# Side-chain preferences of a minibinder against epoxyqueuosine reductase

An aspartate stands out in one loop of the target, epoxyqueuosine reductase from the Stenosarchaea group, placing a negative charge beside a valine-rich strand and largely hydrophobic helical surfaces. An 89-residue minibinder is modelled against this site, and each mutant is compared with the working design, the highest-ranked sequence up to that point. All structures and binding outcomes described here come from computation, not experiment.

Target sequence: MPGVASVVVLGVSVPRGAFSTLPKGRGEYTNTLMAGTATLRVIAFFLARQIEREGFLATIVPTEGSEFGYWYADRATLKADLSLKYAAYHAGLGSFGRNHLLINPDFGARVRMTGILTDAPLDAGSPGAAPFLHPMCEGCGKCAEVCPAGAISWDGSIDRERCADYMFRELGGLRCGMCIRVCPL

Starting binder sequence: RLRINVDDVTADEAVDRIMDYNDRYADPGGPVSYLAIRLNRSDDPDGVGALVVVIPFFDASVRQDPEKRRQARRLYRAIMRVLLDYVRQ

(1) Binding-wise, the Leu75Val/Ile79Met mutant is predicted to be improved, and it becomes the working design. In the binder's second helix, Val75 keeps the leucine's contacts with target Glu54, Phe56, Ala120 and Leu122. Met79 retains target Leu47 and trades Leu122 for Val8 and Ile51. Its flexible chain may fit better between the target's strand and helix, although neither swap is tested alone.

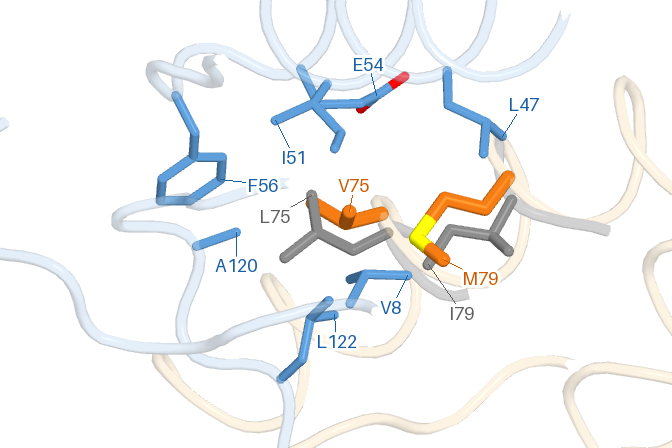
Leu75Val/Ile79Met, with old side chains in gray, new ones in orange and target residues, including Val8, Leu47, Ile51 and Phe56, in blue. The close-ups each come from a single predicted structure, whose polar contacts are dashed; the text follows the consensus of the predictions, so the two can differ.

(2) The short version for Asn22Tyr/Leu83Arg is that far worse binding is expected. Asn22, in the binder's first helix, normally hydrogen-bonds to the backbone of target Asp123 and Gly125, while Leu83, in the second, rests against target Leu47. The mutant cannot be placed reliably, so lost hydrogen bonds and a charge on a hydrophobic surface are only possible causes.

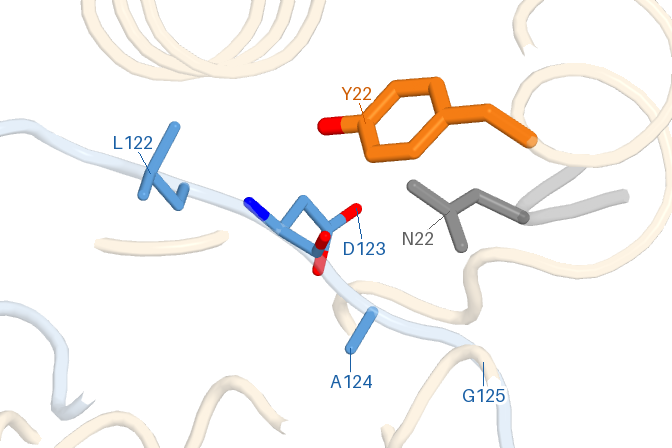
Asn22Tyr laid onto the earlier design's pose, beside target Leu122, Asp123, Ala124 and Gly125.

(3) The predicted consequence of Val53Met/Ile55Phe is roughly preserved binding, and the working design stands. Both positions, on the binder's third strand, keep their backbone hydrogen bonds, to target Val9 and Val7 respectively. Met53 adds target Ala87, and Phe55 exchanges side-chain contact with Val7 for Val9 and Ala91, suggesting that this surface accepts extra bulk without rewarding it.

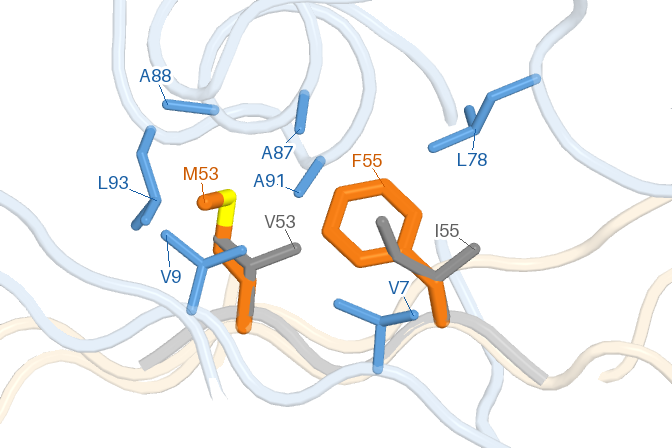
Val53Met/Ile55Phe with target Val7, Val9, Ala87, Ala88, Ala91 and Leu93.

(4) The Asn22Tyr mutant is predicted to associate far less readily than the working design. Tyrosine only grazes target Asp123, giving up the asparagine's hydrogen bonds and its contact with Ala124. This swap alone suffices for a large loss, probably because a long aromatic side chain cannot reproduce the bonding geometry of a short amide.

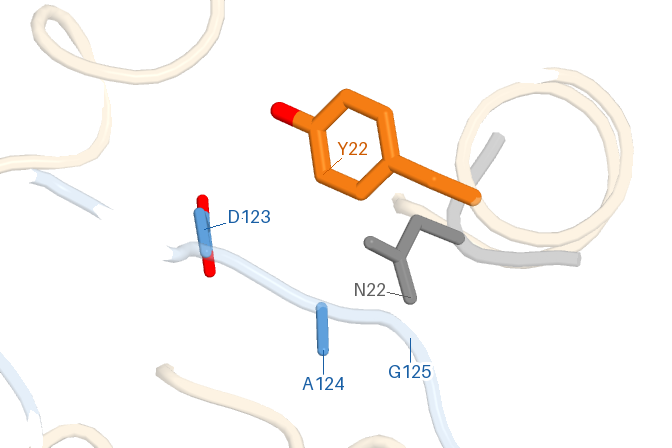
Asn22Tyr with target Asp123, Ala124 and Gly125.

(5) In modelled binding, the Ala26Leu/Leu35Val mutant is essentially unchanged, and it is not retained. Binder loop residue Ala26 has no consistent partner, and leucine there merely brushes target Asp123 to Gly125. On the binder's second strand, Val35 touches target Ala124 as the leucine does.

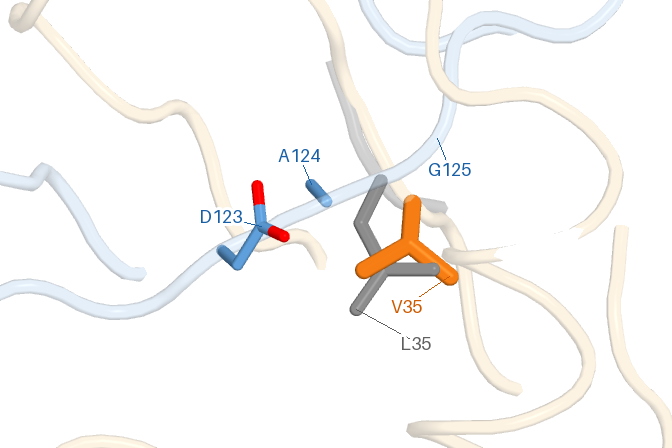
Leu35Val with target Asp123, Ala124 and Gly125.

(6) In short, Gly47Ile/Val75Phe is expected to bind far worse. Binder loop position 47 stays marginal, but Phe75 gives up target Glu54 and reaches Val8, Ile51 and Thr118. Elsewhere, binder Leu51 loses its backbone bond to target Gly11, and other third-strand contacts lapse. Either the ring's bulk or the loss of a flexible glycine could disturb the strand pairing.

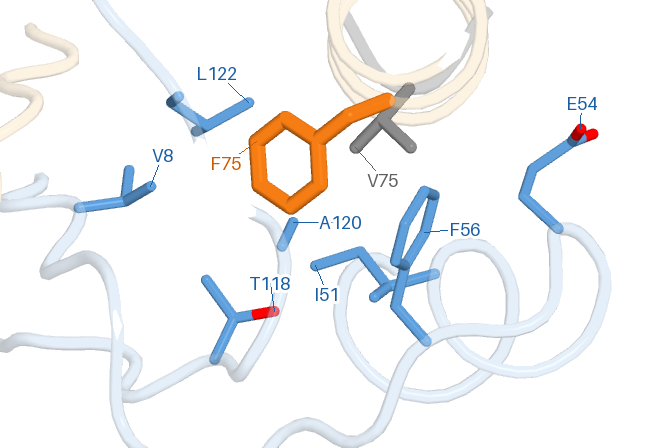
Val75Phe among target Val8, Ile51, Glu54, Phe56, Thr118 and Leu122.

(7) The computed consequence of Val75Met/Ala78Gln is weakened binding. Along the binder's second helix, Met75 trades target Ala120 for Ile51, and position 78 moves from target Glu54 to Gln50. Binder Arg74 also loses its hydrogen bond to the Glu54 backbone. The longer side chains may displace the helix, though their effects cannot be separated.

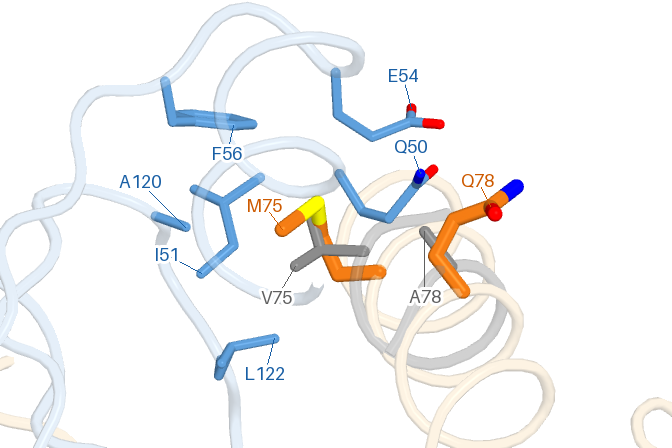
Val75Met/Ala78Gln with target Gln50, Ile51, Glu54 and Phe56.

(8) The Asn22Phe/Phe57Leu mutant is expected to associate less readily than the working design. Leu57, ending the binder's third strand, preserves the contacts with target Val4 and Val7 and the backbone bond to Ala5. Phe22 lies against target Asp123 and Ala124 but cannot supply the amide's hydrogen bonds, making it the likelier cause in view of mutant 4.

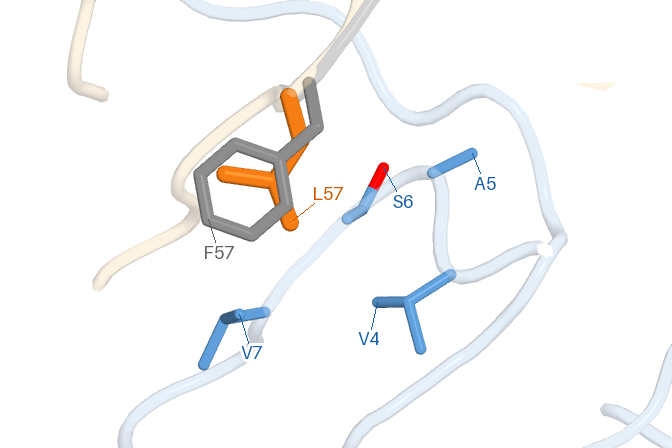
Phe57Leu with target Val4, Ala5, Ser6 and Val7.

(9) As to binding, the Tyr34Phe mutant is predicted to be about unchanged, and tyrosine stays. On the binder's second strand, either ring covers target Ala87, His90 and Ala91. Backbone-mediated hydrogen bonds to target Ser126 disappear, so both they and the hydroxyl seem dispensable.

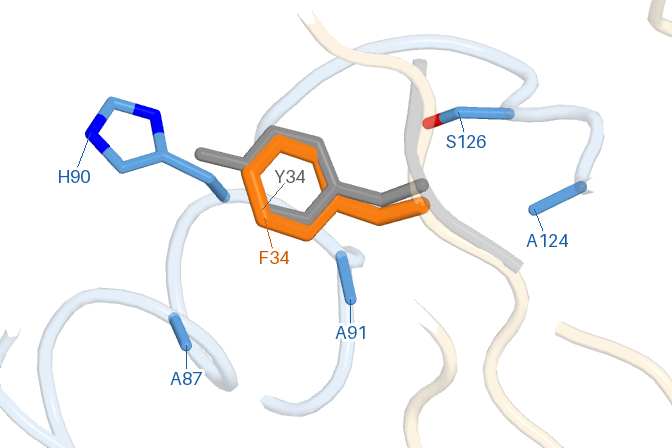
Tyr34Phe with target Ala87, His90, Ala91 and Ser126.

(10) Put briefly, Val52Asp/Ala72Ser is predicted to bind better, and both swaps are carried forward. Neither original residue has more than glancing contact. Asp52 hydrogen-bonds to target Asn104, touches Leu93 and takes over the backbone pairing with Gly11 from binder Leu51, suggesting that the third strand slides by one residue. In the second helix, Ser72 bonds to the backbone of target Pro121. Either swap may contribute, and the gain comes despite binder Asp23 approaching the like-charged target Asp123.

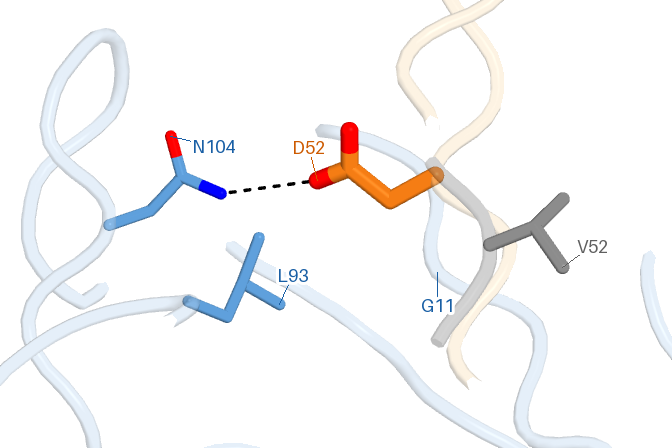
Val52Asp, with the old binder laid onto the new pose, beside target Gly11, Leu93 and Asn104.

(11) The modelled consequence of Tyr34Leu/Tyr76Lys is weakened binding. Leu34 loses the ring's contacts with target His90 and Ala91 and scarcely reaches Ser126. Lys76, in the binder's second helix, keeps the tyrosine's interactions with target Leu122 and the Asp123 backbone while adding a salt bridge to Asp123. That ion pair may not repay the loss of aromatic packing at one or both positions.

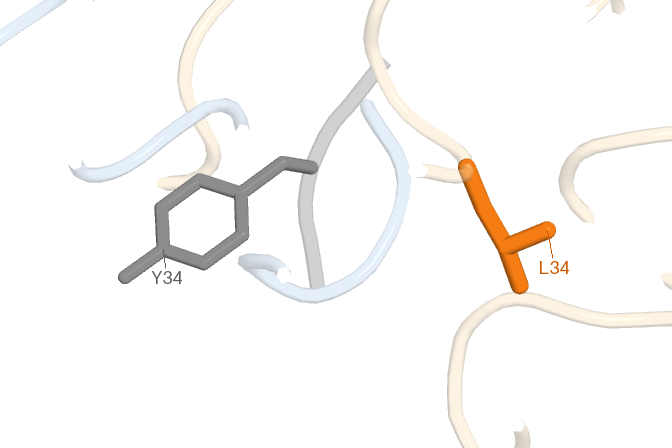
Tyr34Leu, with the old binder laid onto the new pose and no target residue near enough to draw.

(12) The Met79Lys mutant is predicted to associate far less readily than the working design. Met79 sits among target Val8, Leu47, Ile51 and Leu122, whereas the lysine mutant yields no dependable arrangement. The two side chains are similar in length and flexibility, so the cost of burying a charge is the probable explanation.

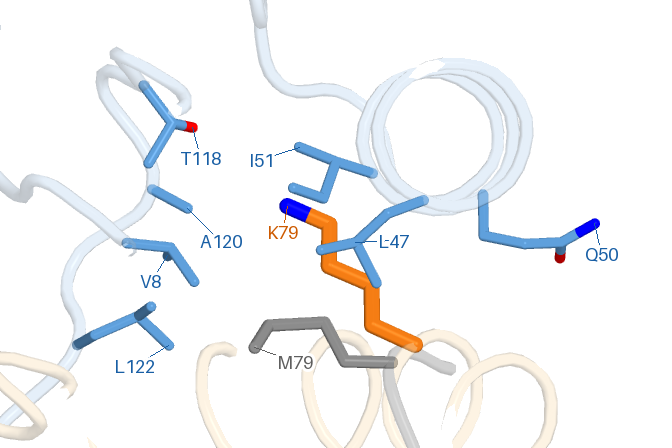
Met79Lys laid onto the earlier design's pose, among target Val8, Leu47, Ile51 and Leu122.

(13) Binding-wise, the Val54Leu mutant is computed to be much the same, and valine remains. This third-strand position now pairs with the backbone of target Val9 and contacts Val9 and Ala88. Leucine additionally reaches target Ala91 and Leu93, again suggesting that extra bulk on this surface brings little.

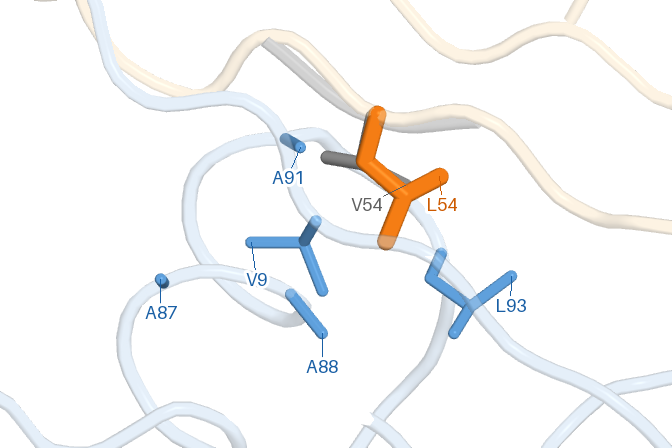
Val54Leu with target Val9, Ala88, Ala91 and Leu93.

(14) The short version for Ser72Met is a prediction of far worse binding. Methionine lies against target Pro121 and Leu122 but forfeits the serine's hydrogen bond, and binder Asn22 loses its packing against target Asp123. Since earlier working designs manage with alanine here, crowding probably matters alongside the missing hydroxyl.

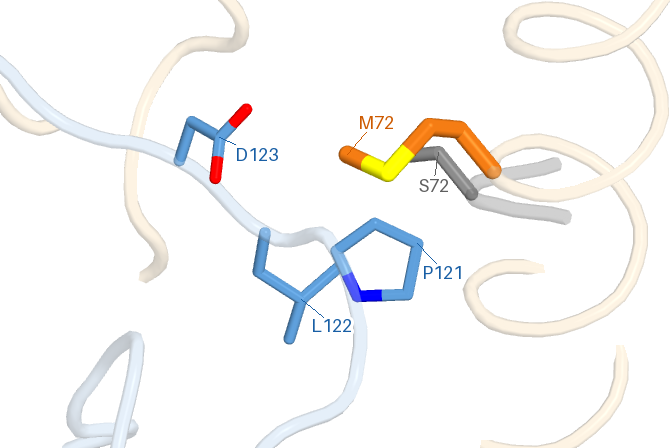
Ser72Met with target Pro121, Leu122 and Asp123.

(15) The expected consequence of Asn22Leu/Asp52Phe is weakened binding. Leu22 still touches target Asp123 and Ala124, but without the amide's hydrogen bonds. Phe52 leaves target Gly11, Leu93 and Asn104 for Val8, and binder Leu51 resumes pairing with Gly11, as though the strand slips back. Both swaps remove polar interactions, and either may be responsible.

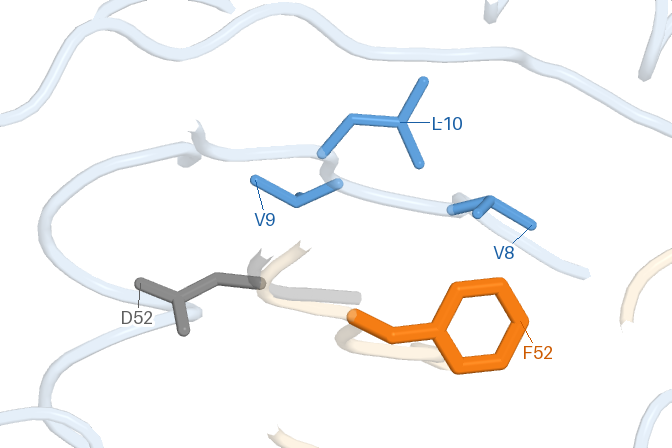
Asp52Phe, with the old binder laid onto the new pose, beside target Val8, Val9 and Leu10.

(16) The Tyr34Glu/Ser42Ala mutant is predicted to associate about as readily as the working design, and it is not adopted. Glu34 maintains contact with target His90 and Ala91 and bonds to the Ala91 backbone in place of Ser126. Binder loop position 42 has no regular partner before or after. Given the phenylalanine and leucine mutants, reaching this target helix may matter more than aromaticity at position 34.

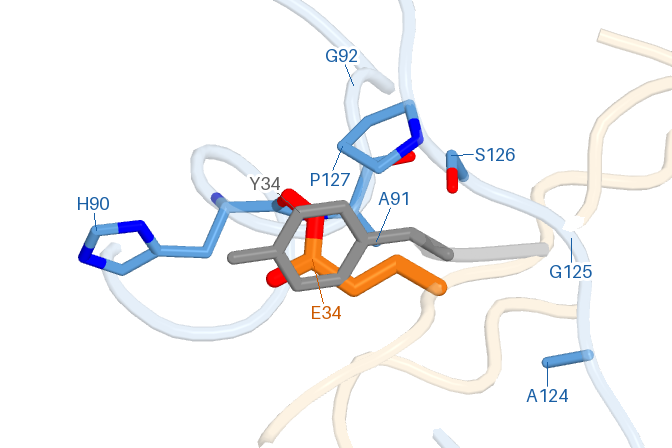
Tyr34Glu with target His90, Ala91, Gly92 and Ser126.

(17) In predicted binding, the Phe57Ala mutant is improved, and the swap is kept. By this stage binder Phe57 contacts only target Ala5. Alanine makes just faint contacts, while neighbouring binder Phe58 gains target Val4. Removing an underused ring may let its neighbour settle, although the contacts alone do not establish why.

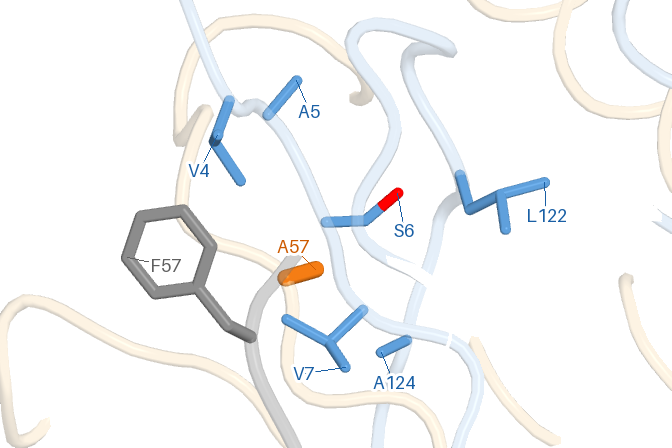
Phe57Ala with target Val4, Ala5, Ser6, Leu122 and Ala124.

The best design of the series carries Val52Asp/Phe57Ala/Ala72Ser/Leu75Val/Ile79Met. Its interface is modelled with confidence, and it ranks far above the start in predicted binding.

Final binder sequence: RLRINVDDVTADEAVDRIMDYNDRYADPGGPVSYLAIRLNRSDDPDGVGALDVVIPAFDASVRQDPEKRRQSRRVYRAMMRVLLDYVRQ

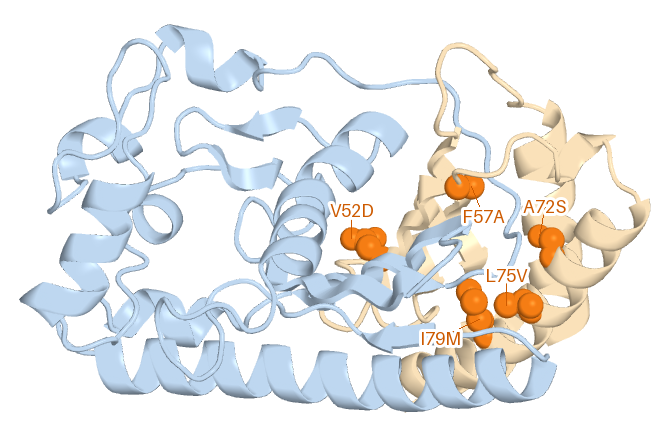
The whole final complex, with the target in pale blue, the binder in pale orange and side chains that differ from the start as orange spheres.

The predictions favor a binder whose third strand pairs with the target's strand, here through the backbones of Asp52, Val54, Pro56 and the adjoining Phe58 against target Gly11, Val9, Val7 and Ala5. In this register, binder position 57 is better small, and position 52 appears to suit a polar group that reaches target Asn104. Larger hydrophobic residues in mid-strand add little, and binder position 34 tolerates side chains that keep contact with target His90 and Ala91.

On the binder's second helix, the predictions favor a flexible hydrophobic residue at 79, facing target Val8, Leu47, Ile51 and Leu122, and, on evidence from paired swaps only, a compact one at 75. Beside the target's Asp123 loop, they favor short hydrogen-bonding side chains, binder Asn22 and Ser72, that engage its backbone. The changes they most clearly disfavor are bulky replacements at 22 or 72 and a buried positive charge at 79.